The binder covers a patch of a bacterial DUF4288 domain-containing protein where strands meet the end of a helix and nearby loops, offering both hydrophobic side chains and exposed backbone.

Target sequence: MSWYAVKSLYHFGIKESGKNIYEERIVCFKAKSFDSAHAKALKEAEKYAKDCNFELHPEQSAYKQDGKKLRNGYEVWSVLYESDLDLEAFYNEHYLKYDYNPDS

Starting nanobody, numbered sequentially like the target: QVQLQESGGGLVQAGGSLRLSCAKSGRTDIIQTTGWFRQAPGKEREFVAAILWSDGISNYADSVKGRFTILRDKGMNTAYLQMNSLEPEDTAVYYCAASERDKFLNSGFVFWGQGTQVTVSS

All structures and binding changes here are computed, not measured in the lab. Initially, the binder's CDR2 lies along the target strand bearing F12 and I14, while CDR3 meets the helix end at target D51 and C52. Each mutant is made from, and compared with, the parent sequence, meaning the best binder so far.

## L52->I and I57->L

In a word, the prediction for L52->I with I57->L is worse. These CDR2 residues originally touch target F12, with I57 also reaching G13, I21 and Y100. The mutant has no reliable placement. Both mutations merely move a branch, suggesting that shape matters, though either could be responsible.

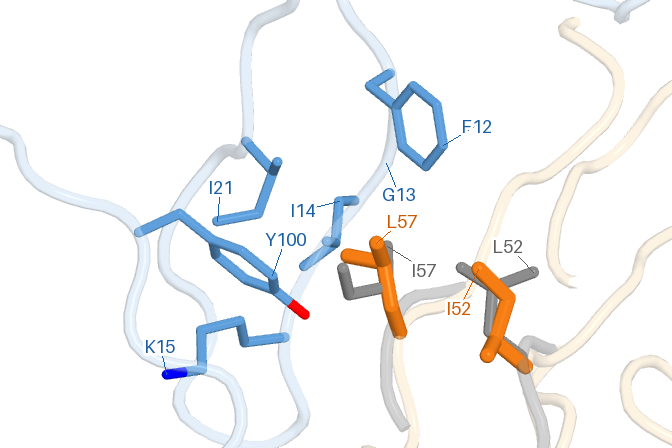
L52->I and I57->L near target F12, I21 and Y100, with old side chains gray, new ones orange and target residues blue. Throughout, dashed lines are the polar contacts of just the one model drawn; the text counts only contacts that most of the models share.

## L105->H

If L105->H is introduced into CDR3, binding is predicted to improve. Histidine keeps leucine's contacts with target D51 and C52 and adds Y48, perhaps because a flat ring suits tyrosine. Binder K103 also gains a hydrogen bond to Y48, while binder Y60 leaves target I14. This becomes the parent sequence.

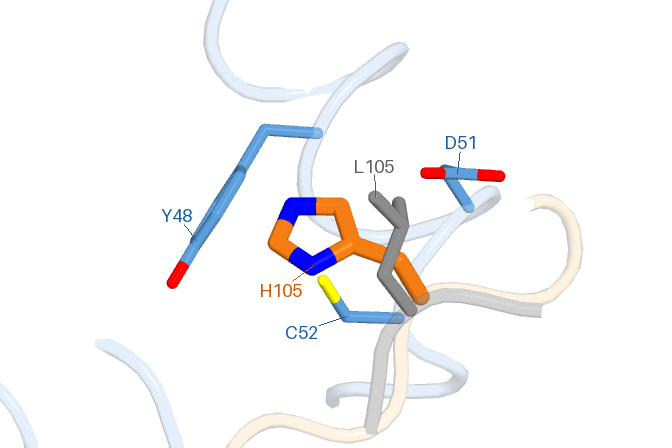
L105->H beside target Y48, D51 and C52.

## F104->L

Within CDR3, F104->L sharply decreases predicted affinity. Phenylalanine nestles against target F12, C52 and F54, whereas the leucine mutant cannot be confidently docked. Hydrophobicity alone appears insufficient among these aromatic neighbours.

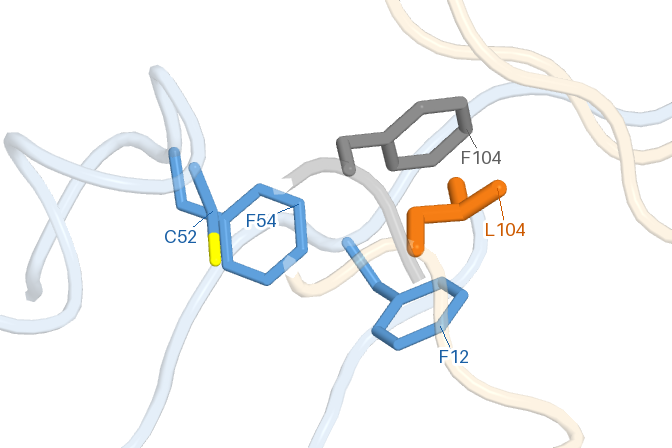
F104->L beside target F12, C52 and F54.

## N106->R

Should N106->R be made in CDR3, predicted recognition continues about unaltered. Arginine keeps the backbone hydrogen bond to target D51 and leans against that residue, but loses asparagine's bond to target N53. Binder N59 and Y60 gain bonds to N53, while binder K103 loses its bond to target Y48, so the changes may cancel. The parent sequence stays.

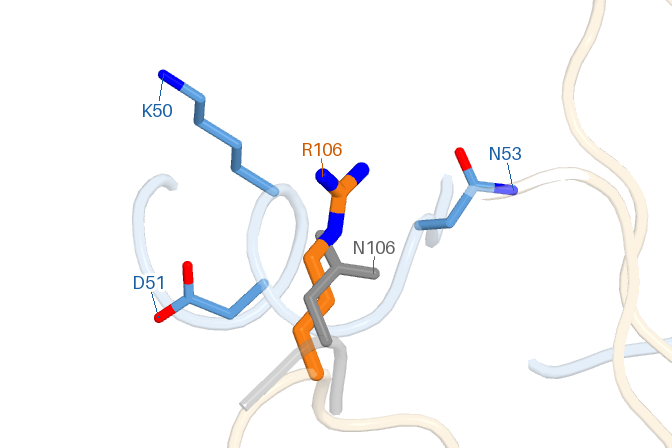
N106->R beside target K50, D51 and N53.

## N59->H

For N59->H in CDR2, the computed verdict is strongly detrimental. Asparagine hydrogen-bonds to the backbone of target C52 and N53; with histidine, no dependable complex emerges. The bulkier ring probably cannot reproduce the amide's geometry.

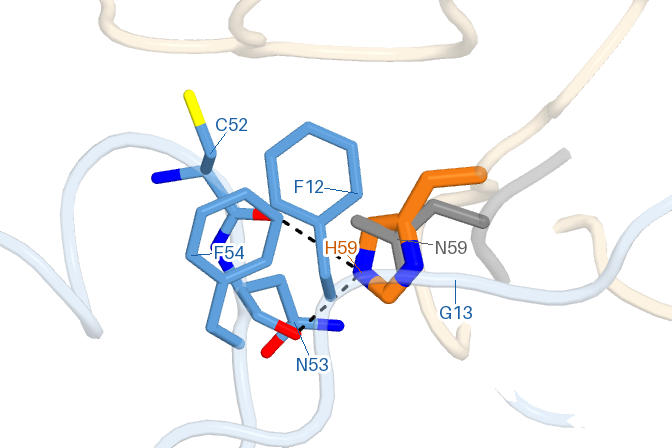
N59->H near target F12, C52 and N53.

## S58->R

S58->R in CDR2 is best summed up as neutral in the model. The backbone pairing with target I14 survives, and arginine adds contact with target E16. However, binder K103 loses its salt bridge to target E23 and its bond to Y48, possibly offsetting the gain. The mutation is not kept.

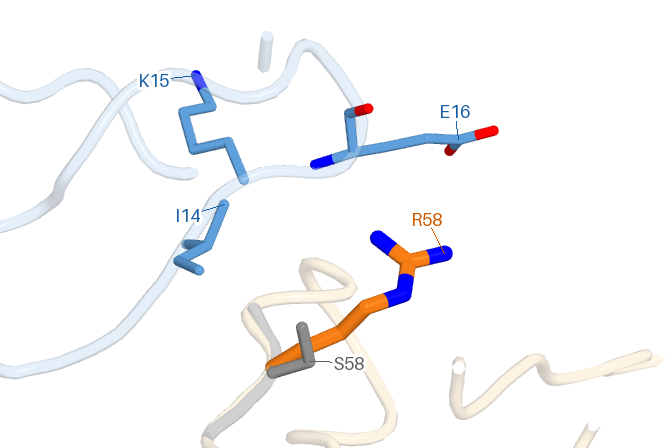
S58->R beside target I14, K15 and E16.

## F104->G

With F104->G in the binder, binding is expected to weaken greatly. Glycine removes the ring that rests on target F12, C52 and F54, and no credible pose remains. An unfilled space and a looser CDR3 could both contribute.

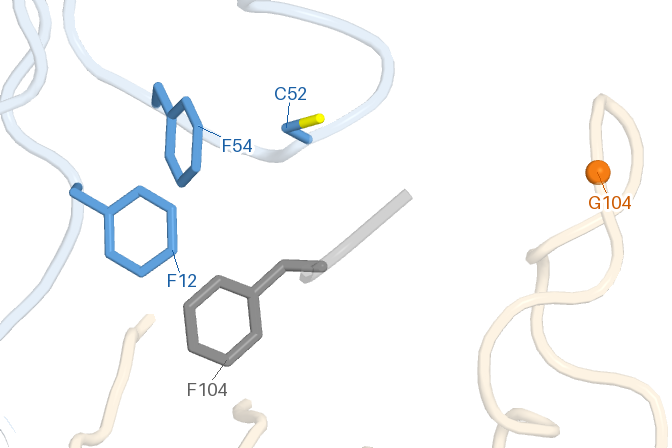
F104->G, laid onto the parent's pose, beside target F12, C52 and F54.

## F104->L and N106->T

Together, F104->L and N106->T greatly reduce predicted affinity. The parent's contacts here, with target F12, C52, F54, D51 and N53, give way to an uncertain placement. F104->L alone already does this, so threonine's own effect is unknown.

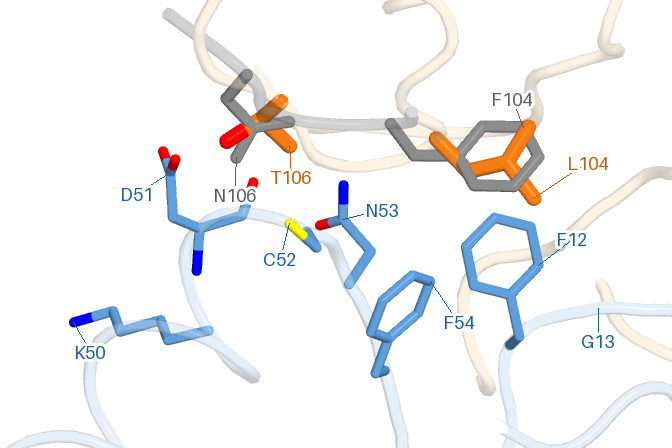
F104->L and N106->T, laid onto the parent's pose, near target F12, D51, N53 and F54.

## I57->F

Making I57->F causes modelled recognition to deteriorate severely. Isoleucine fits among target F12, G13, I21 and Y100, but the phenylalanine mutant finds no convincing position. The site may be too tight for a ring.

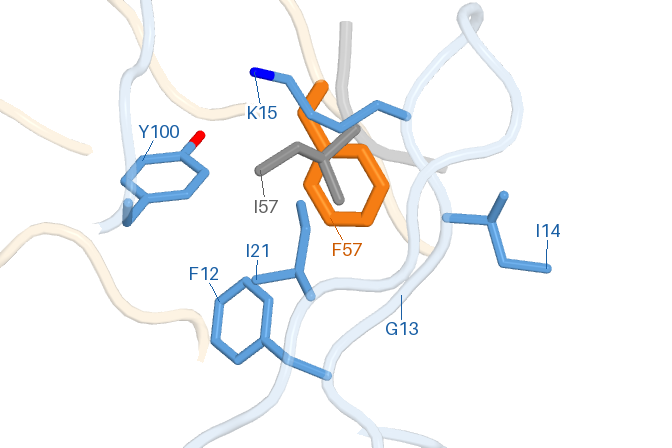
I57->F among target F12, G13, I21 and Y100.

## L52->H and F104->L

The predicted verdict on L52->H with F104->L is highly unfavorable. Both original side chains touch target F12, and the mutant lacks a trustworthy pose. Since F104->L suffices for such a loss, little can be said about histidine.

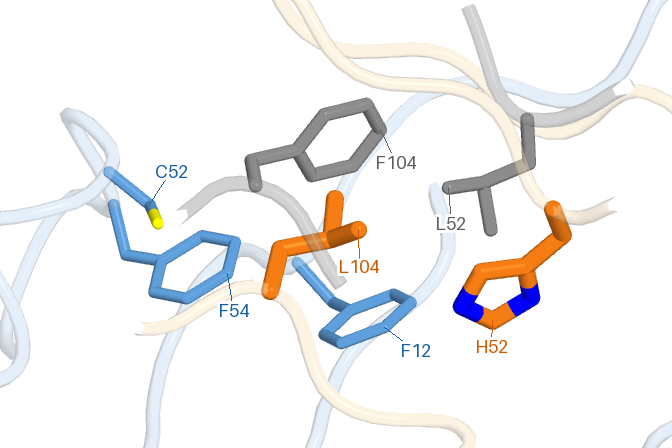
L52->H and F104->L near target F12, C52 and F54.

## S58->G and N106->R

One word describes the prediction for S58->G with N106->R: better. Both positions keep their backbone bonds, to target I14 and D51 respectively. As with N106->R alone, binder N59 trades the target's C52 backbone for that of F12, and binder N59 and Y60 take over bonding to target N53 from position 106.

Arginine alone is neutral, so glycine may help, perhaps by easing the strand pairing, but it is untested separately. Both mutations enter the parent sequence.

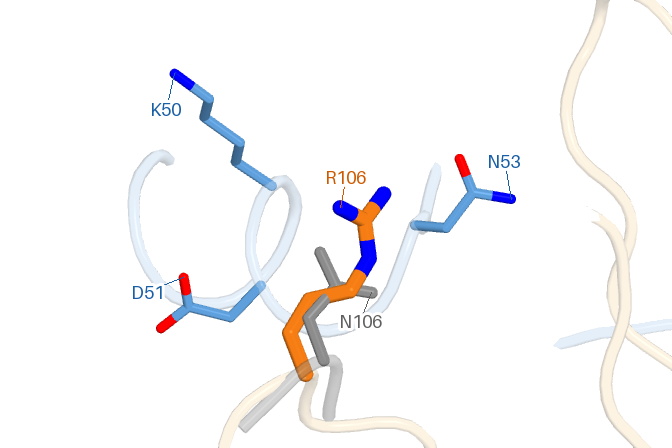
N106->R beside target K50, D51 and N53.

## K103->R and H105->E

If K103->R and H105->E are introduced into CDR3, binding is predicted to weaken. Despite the nearby positive charge of target R25, lysine forms a salt bridge with target E23, hydrogen-bonds to Y48 and touches F12. Arginine only grazes F12 and E23. Glutamate keeps target C52 but loses Y48. Either loss could explain the decline.

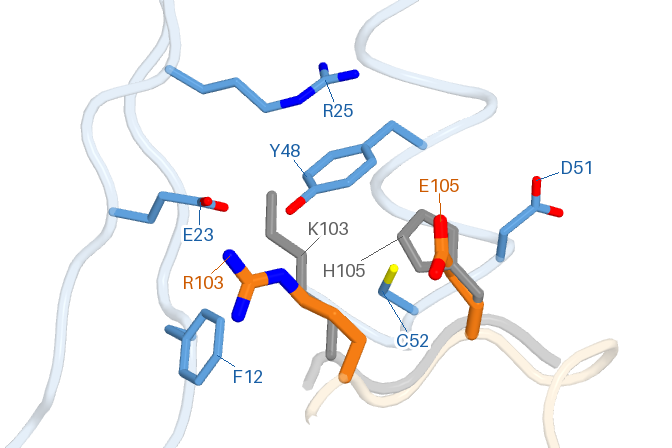
K103->R and H105->E near target E23, R25, Y48 and C52.

## F104->L in the updated parent

In this background, F104->L again lowers computed affinity steeply. The ring's contacts with target F12, C52 and F54 give way to an unresolved pose, so the mutations at binder 58 and 106 do not appear to compensate.

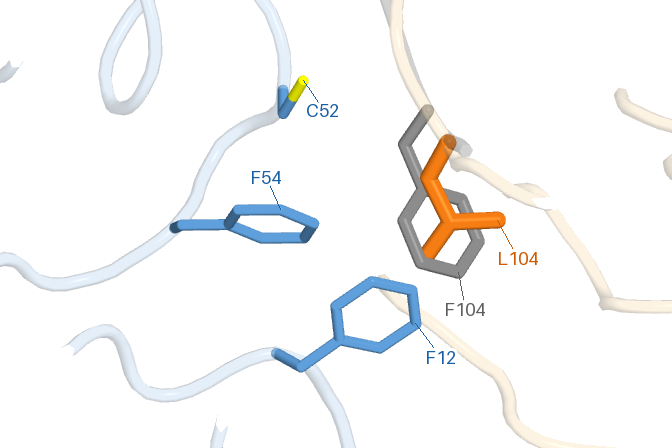
F104->L against target F12, C52 and F54.

## H105->F

Should H105->F be made, recognition is expected to improve. Both rings contact target Y48 and C52, so the contacts alone do not explain the gain. A larger, less polar ring plausibly covers this helix face better. F105 joins the parent sequence.

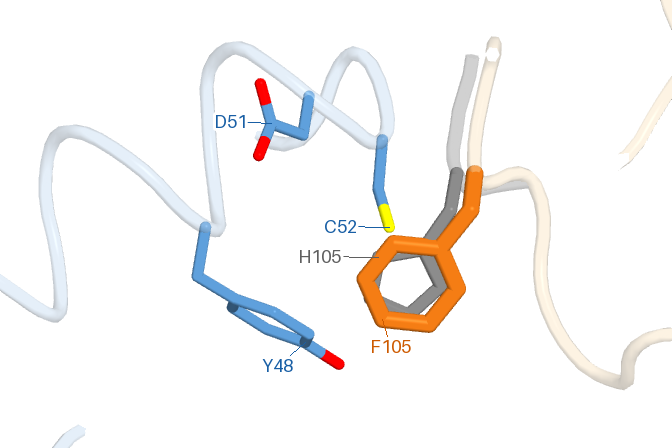
H105->F beside target Y48, D51 and C52.

## I57->V and F105->P

The modelled verdict for I57->V with F105->P is detrimental. Valine retains all of isoleucine's target partners. Proline keeps target C52 but loses Y48, and binder R106 loses its backbone bond to target D51. The contacts point toward proline, although this pair cannot separate the effects.

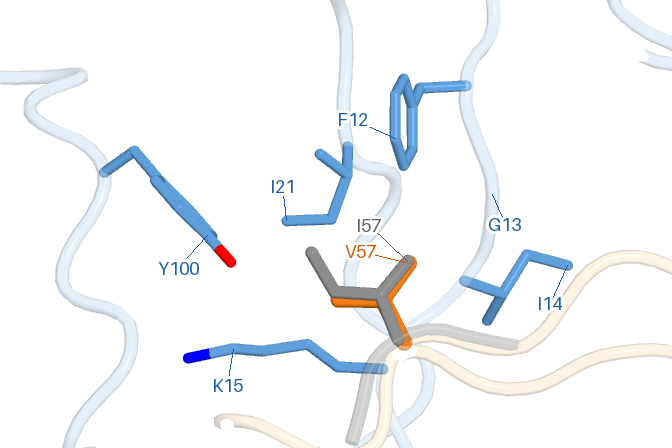
I57->V among target F12, G13, I21 and Y100.

## F105->P

Taken alone, F105->P comes out worse in the prediction. Contact with target Y48 again disappears, and a new contact between binder D55 and target P102 does not make up for it. Proline can therefore account for the preceding decline without valine.

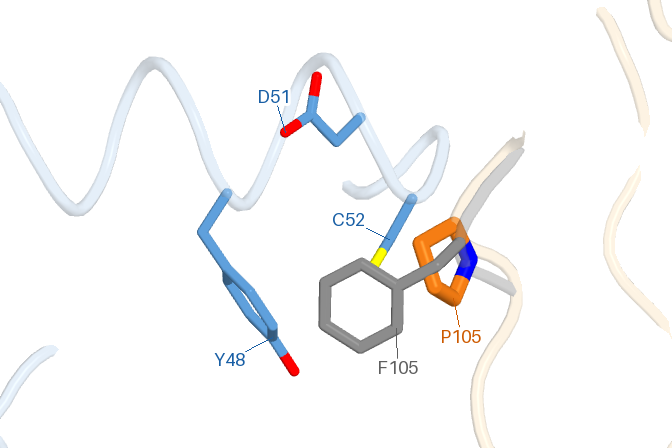
F105->P beside target Y48, D51 and C52.

## N59->D

Introducing N59->D is predicted to weaken binding drastically. Asparagine now bonds to target N53 and the backbone of F12, while the aspartate mutant yields no reliable pose. Aspartate is similar in size, but it is charged and its side chain cannot donate hydrogen bonds. Together with the histidine result, this suggests the amide itself is needed.

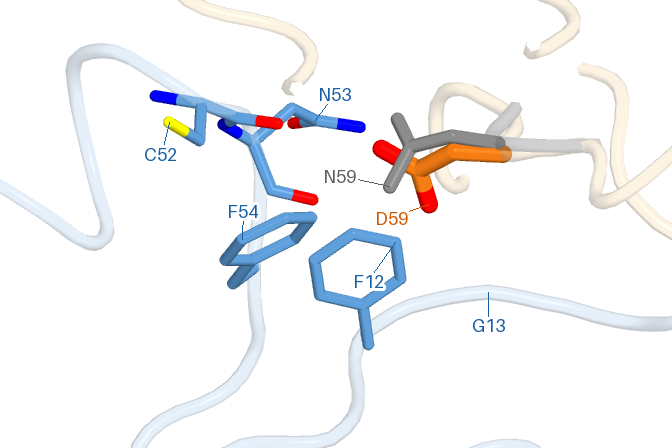
N59->D near target F12, C52 and N53.

## F105->L

Within the binder, F105->L greatly decreases expected affinity. Restoring the starting leucine exchanges target Y48 for D51 while keeping C52. This fits the preference for a ring that reaches Y48, though the contacts do not explain why leucine costs more than proline.

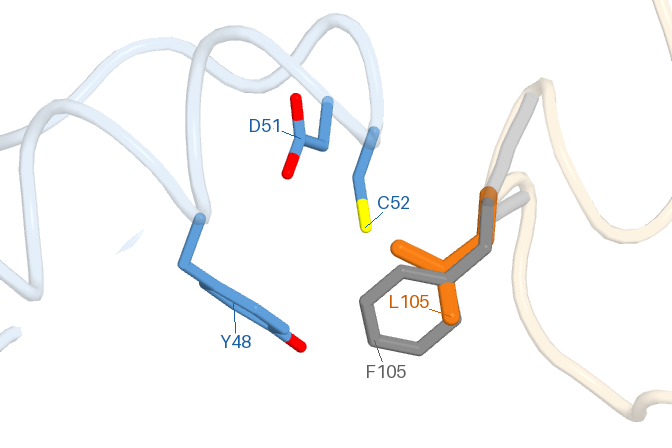
F105->L beside target Y48, D51 and C52.

## G56->A

With G56->A in CDR2, predicted recognition stays essentially the same. Glycine and alanine both only brush target I14, K15 and E16, so the added methyl probably has little to engage. The parent sequence is retained.

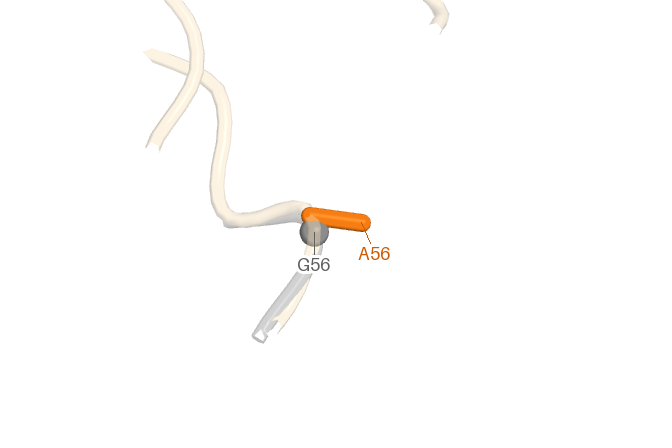
G56->A, with no target residue close enough to be drawn.

## The resulting design

The best design carries S58->G, L105->F and N106->R. It is predicted to bind far better than the start, with moderate confidence in the modelled interface.

Final sequence: QVQLQESGGGLVQAGGSLRLSCAKSGRTDIIQTTGWFRQAPGKEREFVAAILWSDGIGNYADSVKGRFTILRDKGMNTAYLQMNSLEPEDTAVYYCAASERDKFFRSGFVFWGQGTQVTVSS

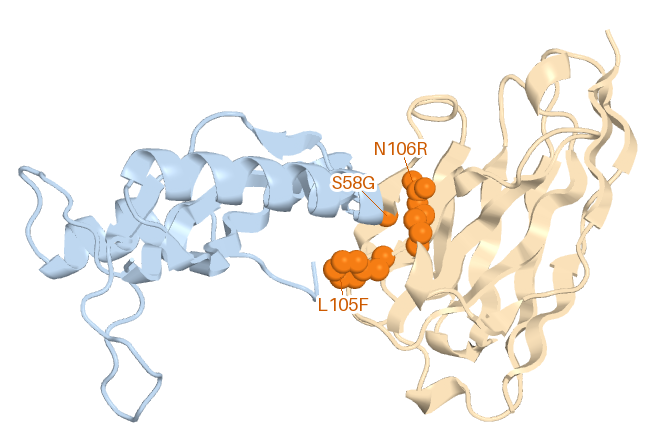
The final complex, with the target pale blue, the binder pale orange and side chains differing from the start as orange spheres.

## What this target wants

The predictions favor adjacent aromatic rings in the binder's CDR3: F104 against target F12, C52 and F54, and F105 against target Y48 and C52. Beside them, binder K103 reaches target E23 and Y48, though its contribution is not isolated.

In CDR2, they favor the neutral amide of N59 for bonding to target backbone and N53, and a compact, branched hydrophobe such as I57 near target F12, I21 and Y100. Binder positions 58 and 106 hold target I14 and D51 through backbone bonds and tolerate different side chains, with glycine and arginine the best pairing tried.

The predictions argue against leucine or glycine at binder 104, leucine or proline at 105, histidine or aspartate at 59, and phenylalanine at 57.